# Designing a minibinder against a SatD protein

A histidine sits on one of the target's helices, with a tyrosine beside it and a leucine-bearing loop just beyond. Its ring can both make hydrogen bonds and pack against other side chains, giving a binder more than one way to engage it. The target was a SatD family protein from Cytophagales, possibly a single domain of it, and the binder was a helical protein of 93 residues.

Target sequence: MKSNSKNYYILMADIIGSSRQPGGKLMEAFKAVVEEVNKKCHYQLLSPLTITLGDEFQGVVADLAAGLQVMVALEELIVLHNKPFSLRYVINYGPIDTPVNTAKAHAMLGNGLTQAREMLEQVKKDKGNRYKLEPGNTQQHKMLERALLLYQSLVDAWKPADSLLISTFLQNPDYKVVAGKLGKVRSLMWKREKSLKIKEYIAARELLHLIAAA

Starting binder: MSKVEELEQLAEEVERTTDRDEALILFKFFEAVAGRYAERNDIDLSQFDRQRDRYEEVQRDPDPHDELLEILREFFRLIDRFEAERRRRRRRR

Structure prediction before any mutation:
């Protein structure tokens, strides 16, 4: 049988704990982050992130590096806006049998999408892990698993009270500039840069990109 | 293969395809490579905002192919300008 099937990188995510009765304000915050990422990551998305069933989204990304860029952008926007939720993510490389919809990630079929949804269910069962990737390359997969473990440990250690400080550092990771922006003493900002592990976060973020781009 | 060579190859694929959905997805791959080009050359993505906005309109068009080609041509005009500027900066350095 003739098929238009091609392999794509599929990104799916959902709100951790959303099955317990997410509120309207939570859903508005979730929708806002998705809309902002679709704008910010236009060049990484073949099909924009589209909310399905209210508490999850799916999308198609250009390549593995693009998928990780979108994930990082989501994590950083959640911090920037001090959003009261966390996401769990999957990236699966697999077939989509229908045309990819560049306007929104709907009306698509294929085993790549089925497998990505199964992976999302698997992450729900694996307490403490927020990421599951199947990049189609065994060595890349092993490296990304380890790099994501480190990445997650840095992000998950941050506290909501530090949201403004962290986001200011991420916009410009020069403690002298951060001190100026926040009206704080430079030596204090250097100390906070170290305690928040800003340089380690930036290194982990770069490591994800380097592995995915290799 | 350089990013410019990848862009040229993808633009040729868009030009050759007659299927609407295929042309749109090939164009999205072109945009992804253009984003990588901009990133590697420290070009602000806002330089491509006009072309991005045109694409957002054209993907709703039942017959987008001619407009997609116009958008591709505008991308290459911008890229040629950036490449010429890079050559001038190298000579001065």
């Amino acid at each position: 049988m003739k098929s238009n099937s091609k392999n794509y990188y599929i990104l799916m995510a959902d709100i951790i704990g959303s099955s317990r009765q997410p509120g309207g304000k939570l859903m508005e915050a979730f929708k806002a982050v998705v809309e902002e990422v679709n704008k910010k990551c236009h060049y990484q998305l073949l099909s924009p992130l589209t909310i399905t069933l209210g508490d999850e989204f799916q999308g198609v990304v250009a390549d593995l590096a693009a998928g990780l860029q979108v994930m990082v952008a989501l994590e950083e926007l959640i911090v920037l806006h001090n959003k009261p939720f966390s996401l769990r993510y999957v990236i699966n490389y697999g077939p989509i049998d229908t045309p990819v919809n560049t306007a929104k990630a709907h009306a698509m079929l294929g085993n790549g999408l089925t497998q990505a949804r199964e992976m999302l269910e698997q992450v729900k069962k694996d307490k403490g892990n927020r990421y599951k990737l199947e990049p189609g390359n065994t060595q890349q997969h092993k490296m990304l698993e380890r790099a994501l473990l480190l990445y997650q440990s840095l992000v998950d250690a941050w506290k909501p009270a530090d949201s403004l400080l962290i986001s200011t550092f991420l916009q410009n990771p020069d403690y002298k500039v951060v001190a100026g922006k926040l009206g704080k003493v430079r030596s204090l900002m250097w100390k906070r840069e170290k305690s928040l592990k800003i340089k380690e976060y930036i290194a982990a973020r770069e490591l994800l990109h380097l592995i995915a781009a290799a | 293969m350089s990013k410019v060579e990848e862009l040229e190859q993808l633009a040729e694929e868009v030009e050759r395809t007659t299927d609407r959905d295929e042309a749109l997805i090939l164009f999205k791959f072109f945009e992804a490579v253009a984003g990588r080009y901009a990133e590697r050359n420290d070009i602000d993505l806002s330089q491509f905002d006009r072309q991005r906005d045109r694409y957002e309109e054209v993907q709703r068009d039942p017959d987008p192919h001619d407009e997609l080609l116009e958008i591709l041509r505008e991308f290459f005009r911008l890229i040629d300008r950036f490449e010429a500027e890079r050559r001038r900066r190298r000579r001065r350095r």

Binding was never measured, and every structure and outcome here was computed. Each candidate carried one or more replacements in the binder and was compared with the template, the best design up to that point.

## The histidine and its flanking loops

The first candidate was K28R, on the binder's second helix. The lysine had hydrogen-bonded to the target's H42 ring and to the backbone of target H42 and L45, while resting against L46 and T102. Predicted binding fell. Arginine kept all those contacts and added packing on H42, so the contacts did not explain the decline.

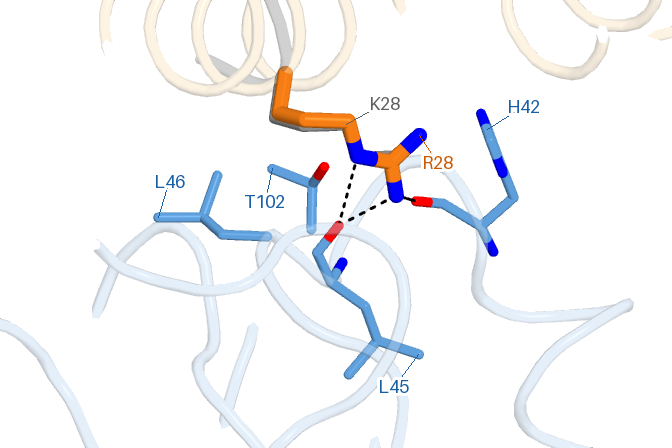
K28R beside target H42, L45, L46 and T102, with the old side chain in gray, the new one in orange and target residues in blue. Each close-up shows one of several predicted models, with close polar atoms joined by dashes; the text follows the consensus of the predictions, so the two can differ.

Next came D21E+L45Y+E56Q. Binder D21 had leaned on target P99, binder L45 had packed against Y43, and E56 had hydrogen-bonded to H42. This sequence was predicted to bind far more loosely, and it could not be placed reliably on the target. Tyrosine may have been too bulky next to Y43, though either of the other replacements could have contributed.

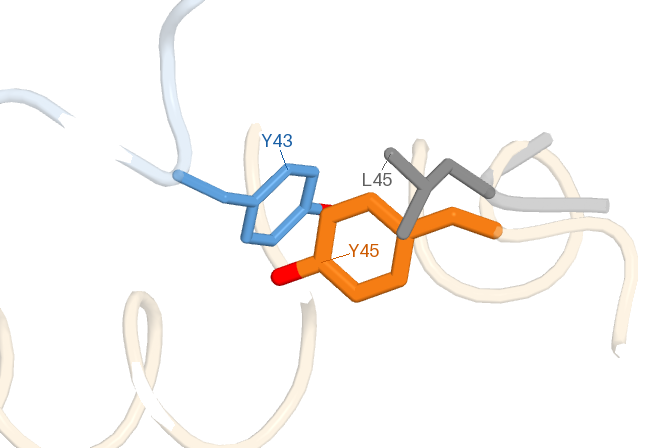
L45Y near target Y43, with the variant laid onto the earlier design's pose.

E22D+K28L changed a glutamate that only grazed target K6, along with the lysine reaching toward H42. Modelled binding trailed the template's by a wide margin, with no dependable binding arrangement. Leucine's side chain cannot donate hydrogen bonds, so losing the lysine's links to the target backbone was a plausible cause, although E22D was never tested separately.

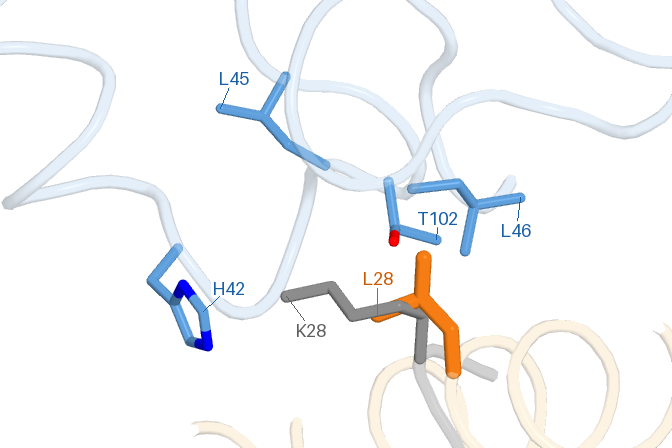
K28L with target H42, L45, L46 and T102.

E13Q+K28R+F29Q combined the arginine with changes to E13, which had no lasting target contact, and F29, which lay against the target's Y8 and L46. The predicted interaction was weaker. R28 made the same contacts as in the first candidate, while Q29 held L46 but lost Y8. A polar amide probably covered this hydrophobic patch less well, but K28R had already lowered the prediction by itself.

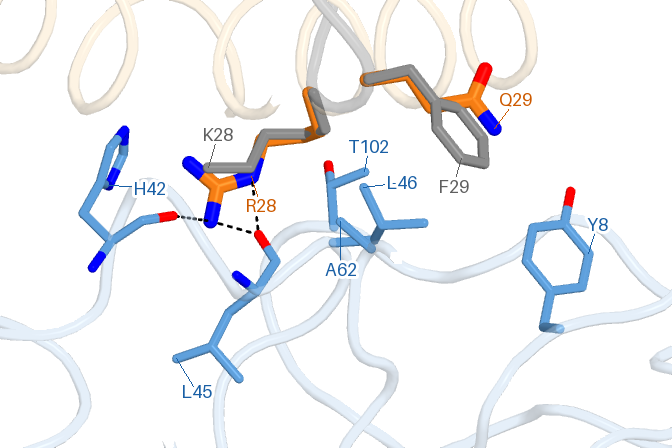
K28R and F29Q among target Y8, H42, L45, L46, A62 and T102.

## Around the tyrosine and the edges of the site

E31I replaced a binder glutamate that hydrogen-bonded to target H42 and packed on both H42 and Y43. The model suggested lower affinity than before. Isoleucine touched only Y43, and elsewhere binder Q59 lost contact with A103. The position seemed to need a polar tip that could reach the histidine.

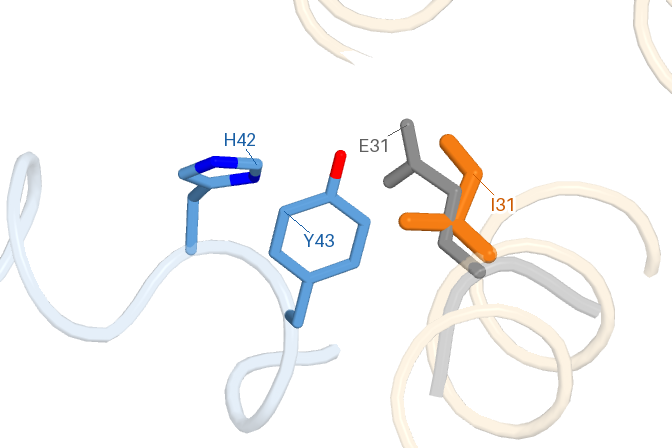
E31I next to target H42 and Y43.

F48M+Q59E altered the binder's third helix, where F48 brushed target Y43 and Q59 hydrogen-bonded to T102 and rested on A103. Predicted binding dropped sharply, and the complex became too uncertain to read. Glutamate adds a charge and lacks glutamine's hydrogen-bond donor, while losing F48 might have loosened the binder's own packing. The two effects could not be separated.

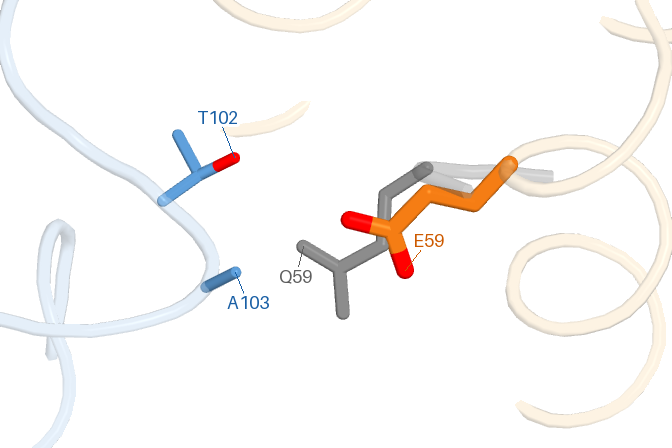
Q59E by target T102 and A103.

L45W enlarged the binder leucine that sat against target Y43. The variant was expected to bind much less tightly, and no trustworthy placement emerged. As a lone replacement, it implicated the tryptophan directly. Like the earlier tyrosine, a large, rigid ring probably did not fit there.

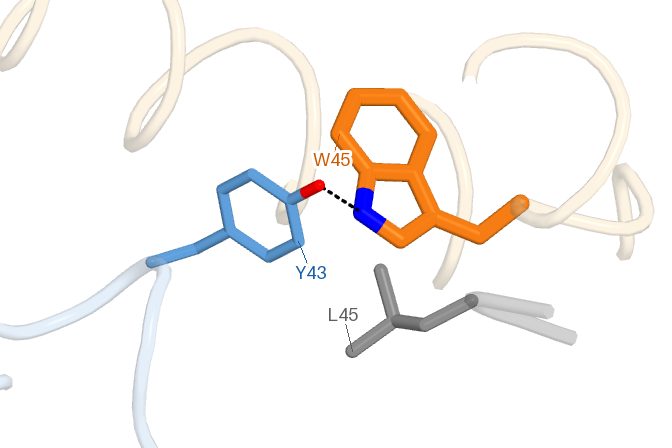
L45W beside target Y43.

In A32E+Q59S, the binder gave up an alanine lying just within reach of target Y43 and A62, plus the glutamine contacting T102 and A103. Computed binding fell well short of the template's, without a settled position on the target. Glutamate may have crowded a tight space, or serine may have been too short to reach the loop.

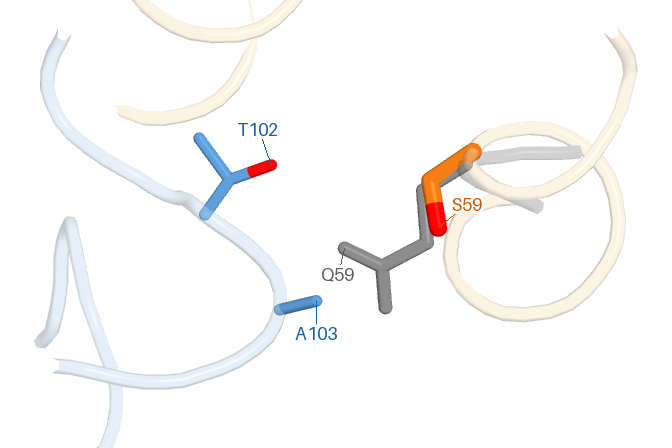
Q59S near target T102 and A103, with the variant laid onto the earlier design's pose.

R36Y removed the binder arginine that formed a salt bridge with target D63 and a hydrogen bond with Q69. The interaction was strongly disfavored in the prediction, which left the binder's placement unresolved. Tyrosine has no positive charge to pair with aspartate, suggesting that the salt bridge was an important anchor.

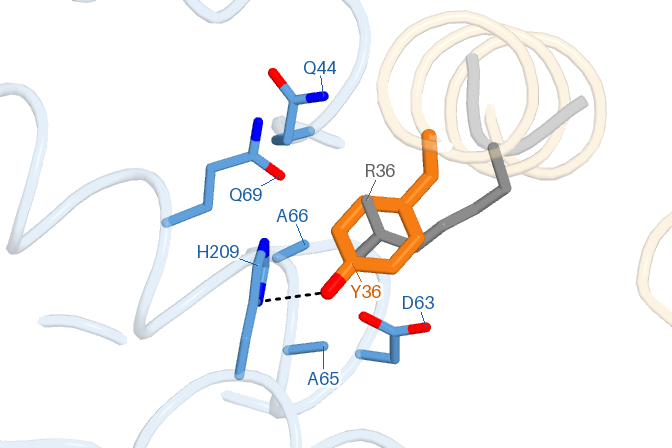
R36Y with target D63, Q69 and nearby residues.

E31M+L45M put methionines in place of the binder's glutamate at H42 and Y43 and its leucine at Y43. The model pointed to lower affinity. M31 packed on both target rings but made no hydrogen bond, and M45 still touched Y43. The missing bond was a likely cost, as with E31I, though L45M may have shared responsibility.

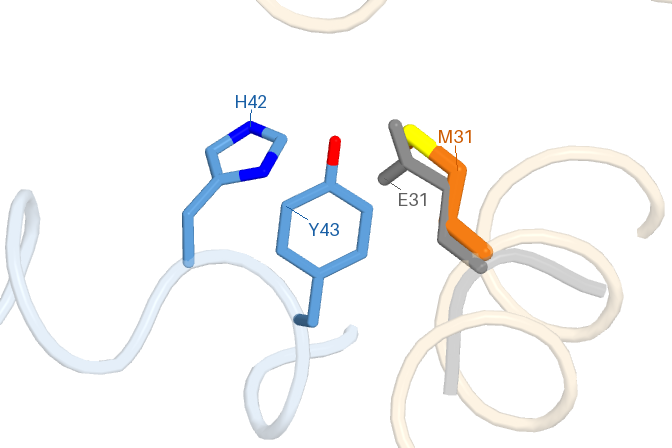
E31M against target H42 and Y43.

E39F+R77E changed two outlying binder residues: E39 skimmed target Q69, and R77, on the fourth helix, had no persistent target contact. Predicted binding improved, and this candidate became the template. F39 made only glancing contact with H209, and E77 stayed clear of the target. Binder Y55 gained packing on H42, but the hydrogen bonds from R36 to Q69 and from Y55 and Q59 to T102 disappeared. These shifts offered no clear explanation, and neither replacement could be credited alone.

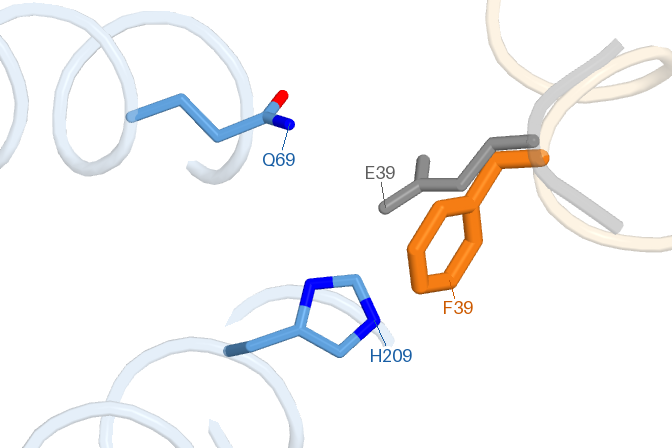
E39F near target Q69 and H209.

## The third helix facing the histidine

R52S shortened a binder arginine that packed against target H42. The sequence was predicted to bind more loosely than the new template. Serine hydrogen-bonded to Y43, and binder Y55 and Q59 regained their bonds to T102, but both positions 52 and 55 stopped packing on H42. Covering the histidine may have been worth more than the added hydrogen bonds.

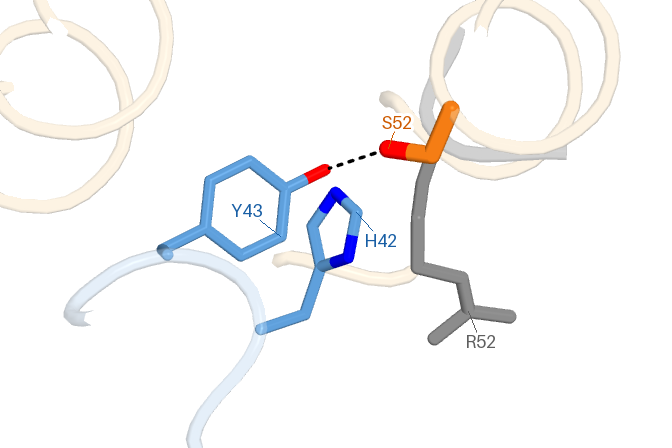
R52S beside target H42 and Y43.

Y55F removed the hydroxyl from the binder tyrosine then resting on target H42. Modelled binding surpassed the template's, and the replacement was carried forward. F55 left H42 and only brushed T102. Binder Q59 recovered its hydrogen bond to T102 and its packing on A103, while I25 lost touch with T102. The hydroxyl was apparently dispensable, and removing it may have let Q59 settle against the loop.

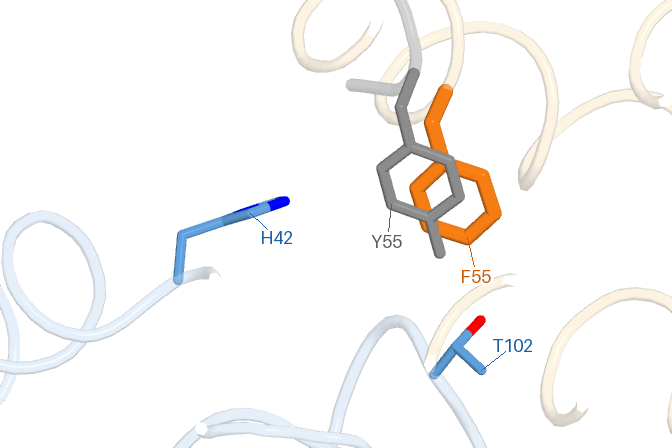
Y55F with target H42 and T102.

## The second helix across the site

F29W+E31Q+E56D changed the binder's phenylalanine on target Y8 and L46, its glutamate on H42 and Y43, and E56, by then only marginally in contact with H42. The predicted interaction was disfavored. W29 extended its packing to A62, Q31 kept the hydrogen bond to H42 but stopped packing on it, and D56 remained marginal. Binder I25 regained T102, and Q59 bonded to the A103 backbone. The added contacts brought no net gain, and no single cause stood out.

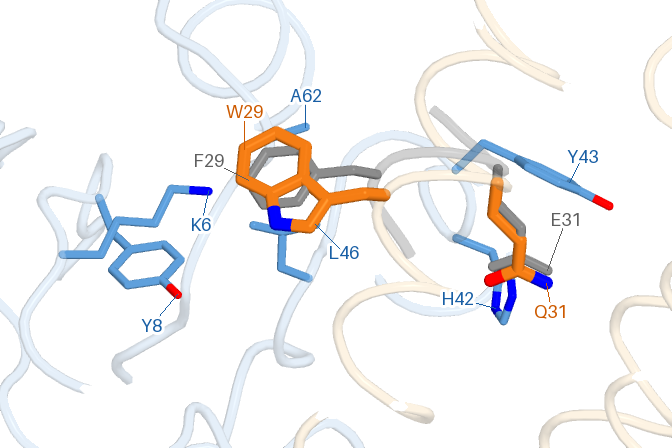
F29W and E31Q near target Y8, H42, Y43, L46 and A62.

I25L+K28R+E31Q changed the binder's isoleucine on target L46 and V100, its lysine bonded to H42 and the backbone of H42 and L45, and its glutamate on H42 and Y43. The model suggested higher affinity, and this candidate became the template. L25 spread across Y8, L46, V100 and T102. R28 left H42, bonding to the backbone of target L45, L46 and T102 and packing on L46, P48 and T102. Q31 preserved the glutamate's contacts. Binder L24 and Q59 also gained packing on T102, and Q59 bonded to the A103 backbone.

Both K28R and E31Q had appeared in weaker candidates, so context seemed to matter. The leucine may have helped arginine bridge the two target loops, but no candidate isolated that effect.

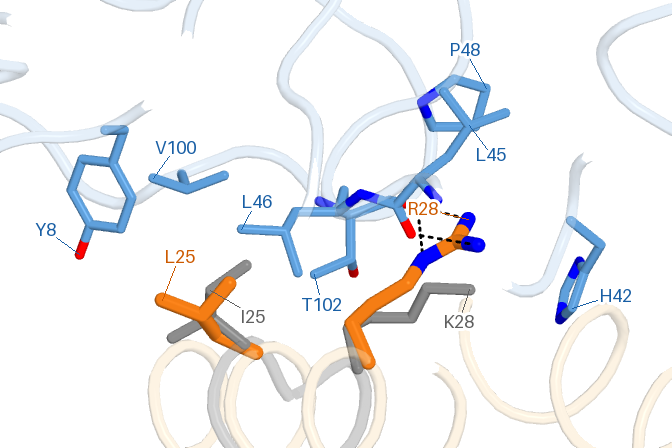
K28R and I25L among target Y8, H42, L45, L46, P48, V100 and T102.

## The interface as a whole

The best design carried I25L+K28R+E31Q+E39F+Y55F+R77E. It was predicted to bind far better than the starting binder, with a confidently modelled interface.

Final binder: MSKVEELEQLAEEVERTTDRDEALLLFRFFQAVAGRYAFRNDIDLSQFDRQRDRFEEVQRDPDPHDELLEILREFFELIDRFEAERRRRRRRR

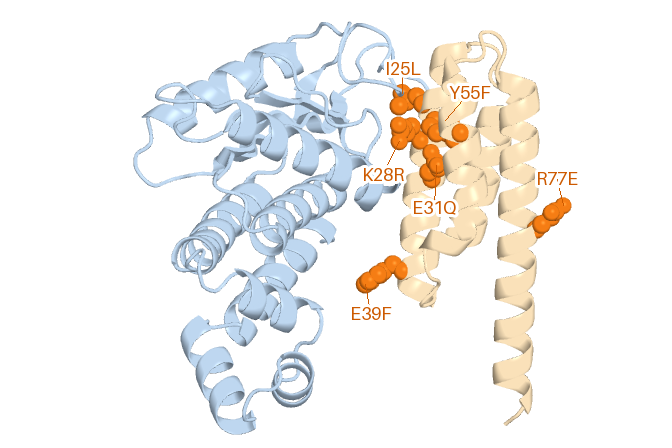
The final complex, with the target in pale blue, the binder in pale orange and side chains that differ from the start as orange spheres.

The predictions favored surrounding target H42 with a hydrogen-bonding glutamine or glutamate at binder position 31 and a long arginine at 52, with E56 alongside. Across the neighboring loops, they favored hydrophobic residues at binder positions 25 and 29 and a long, positively charged hydrogen-bond donor at 28. Arginine there came out ahead only in the design that also had L25 and Q31. Around the edges, the preferred binder residues were R36 paired with target D63, a modestly sized leucine at 45 against Y43, and Q59 reaching T102 and A103, with phenylalanine over tyrosine at 55.

The predictions argued against large aromatics at binder position 45, nonpolar side chains at 31, shortening R52 and giving up the charge at 36. Less certainly, since these changes came only in combination, they also discouraged leucine at 28 and replacing F29 or Q59.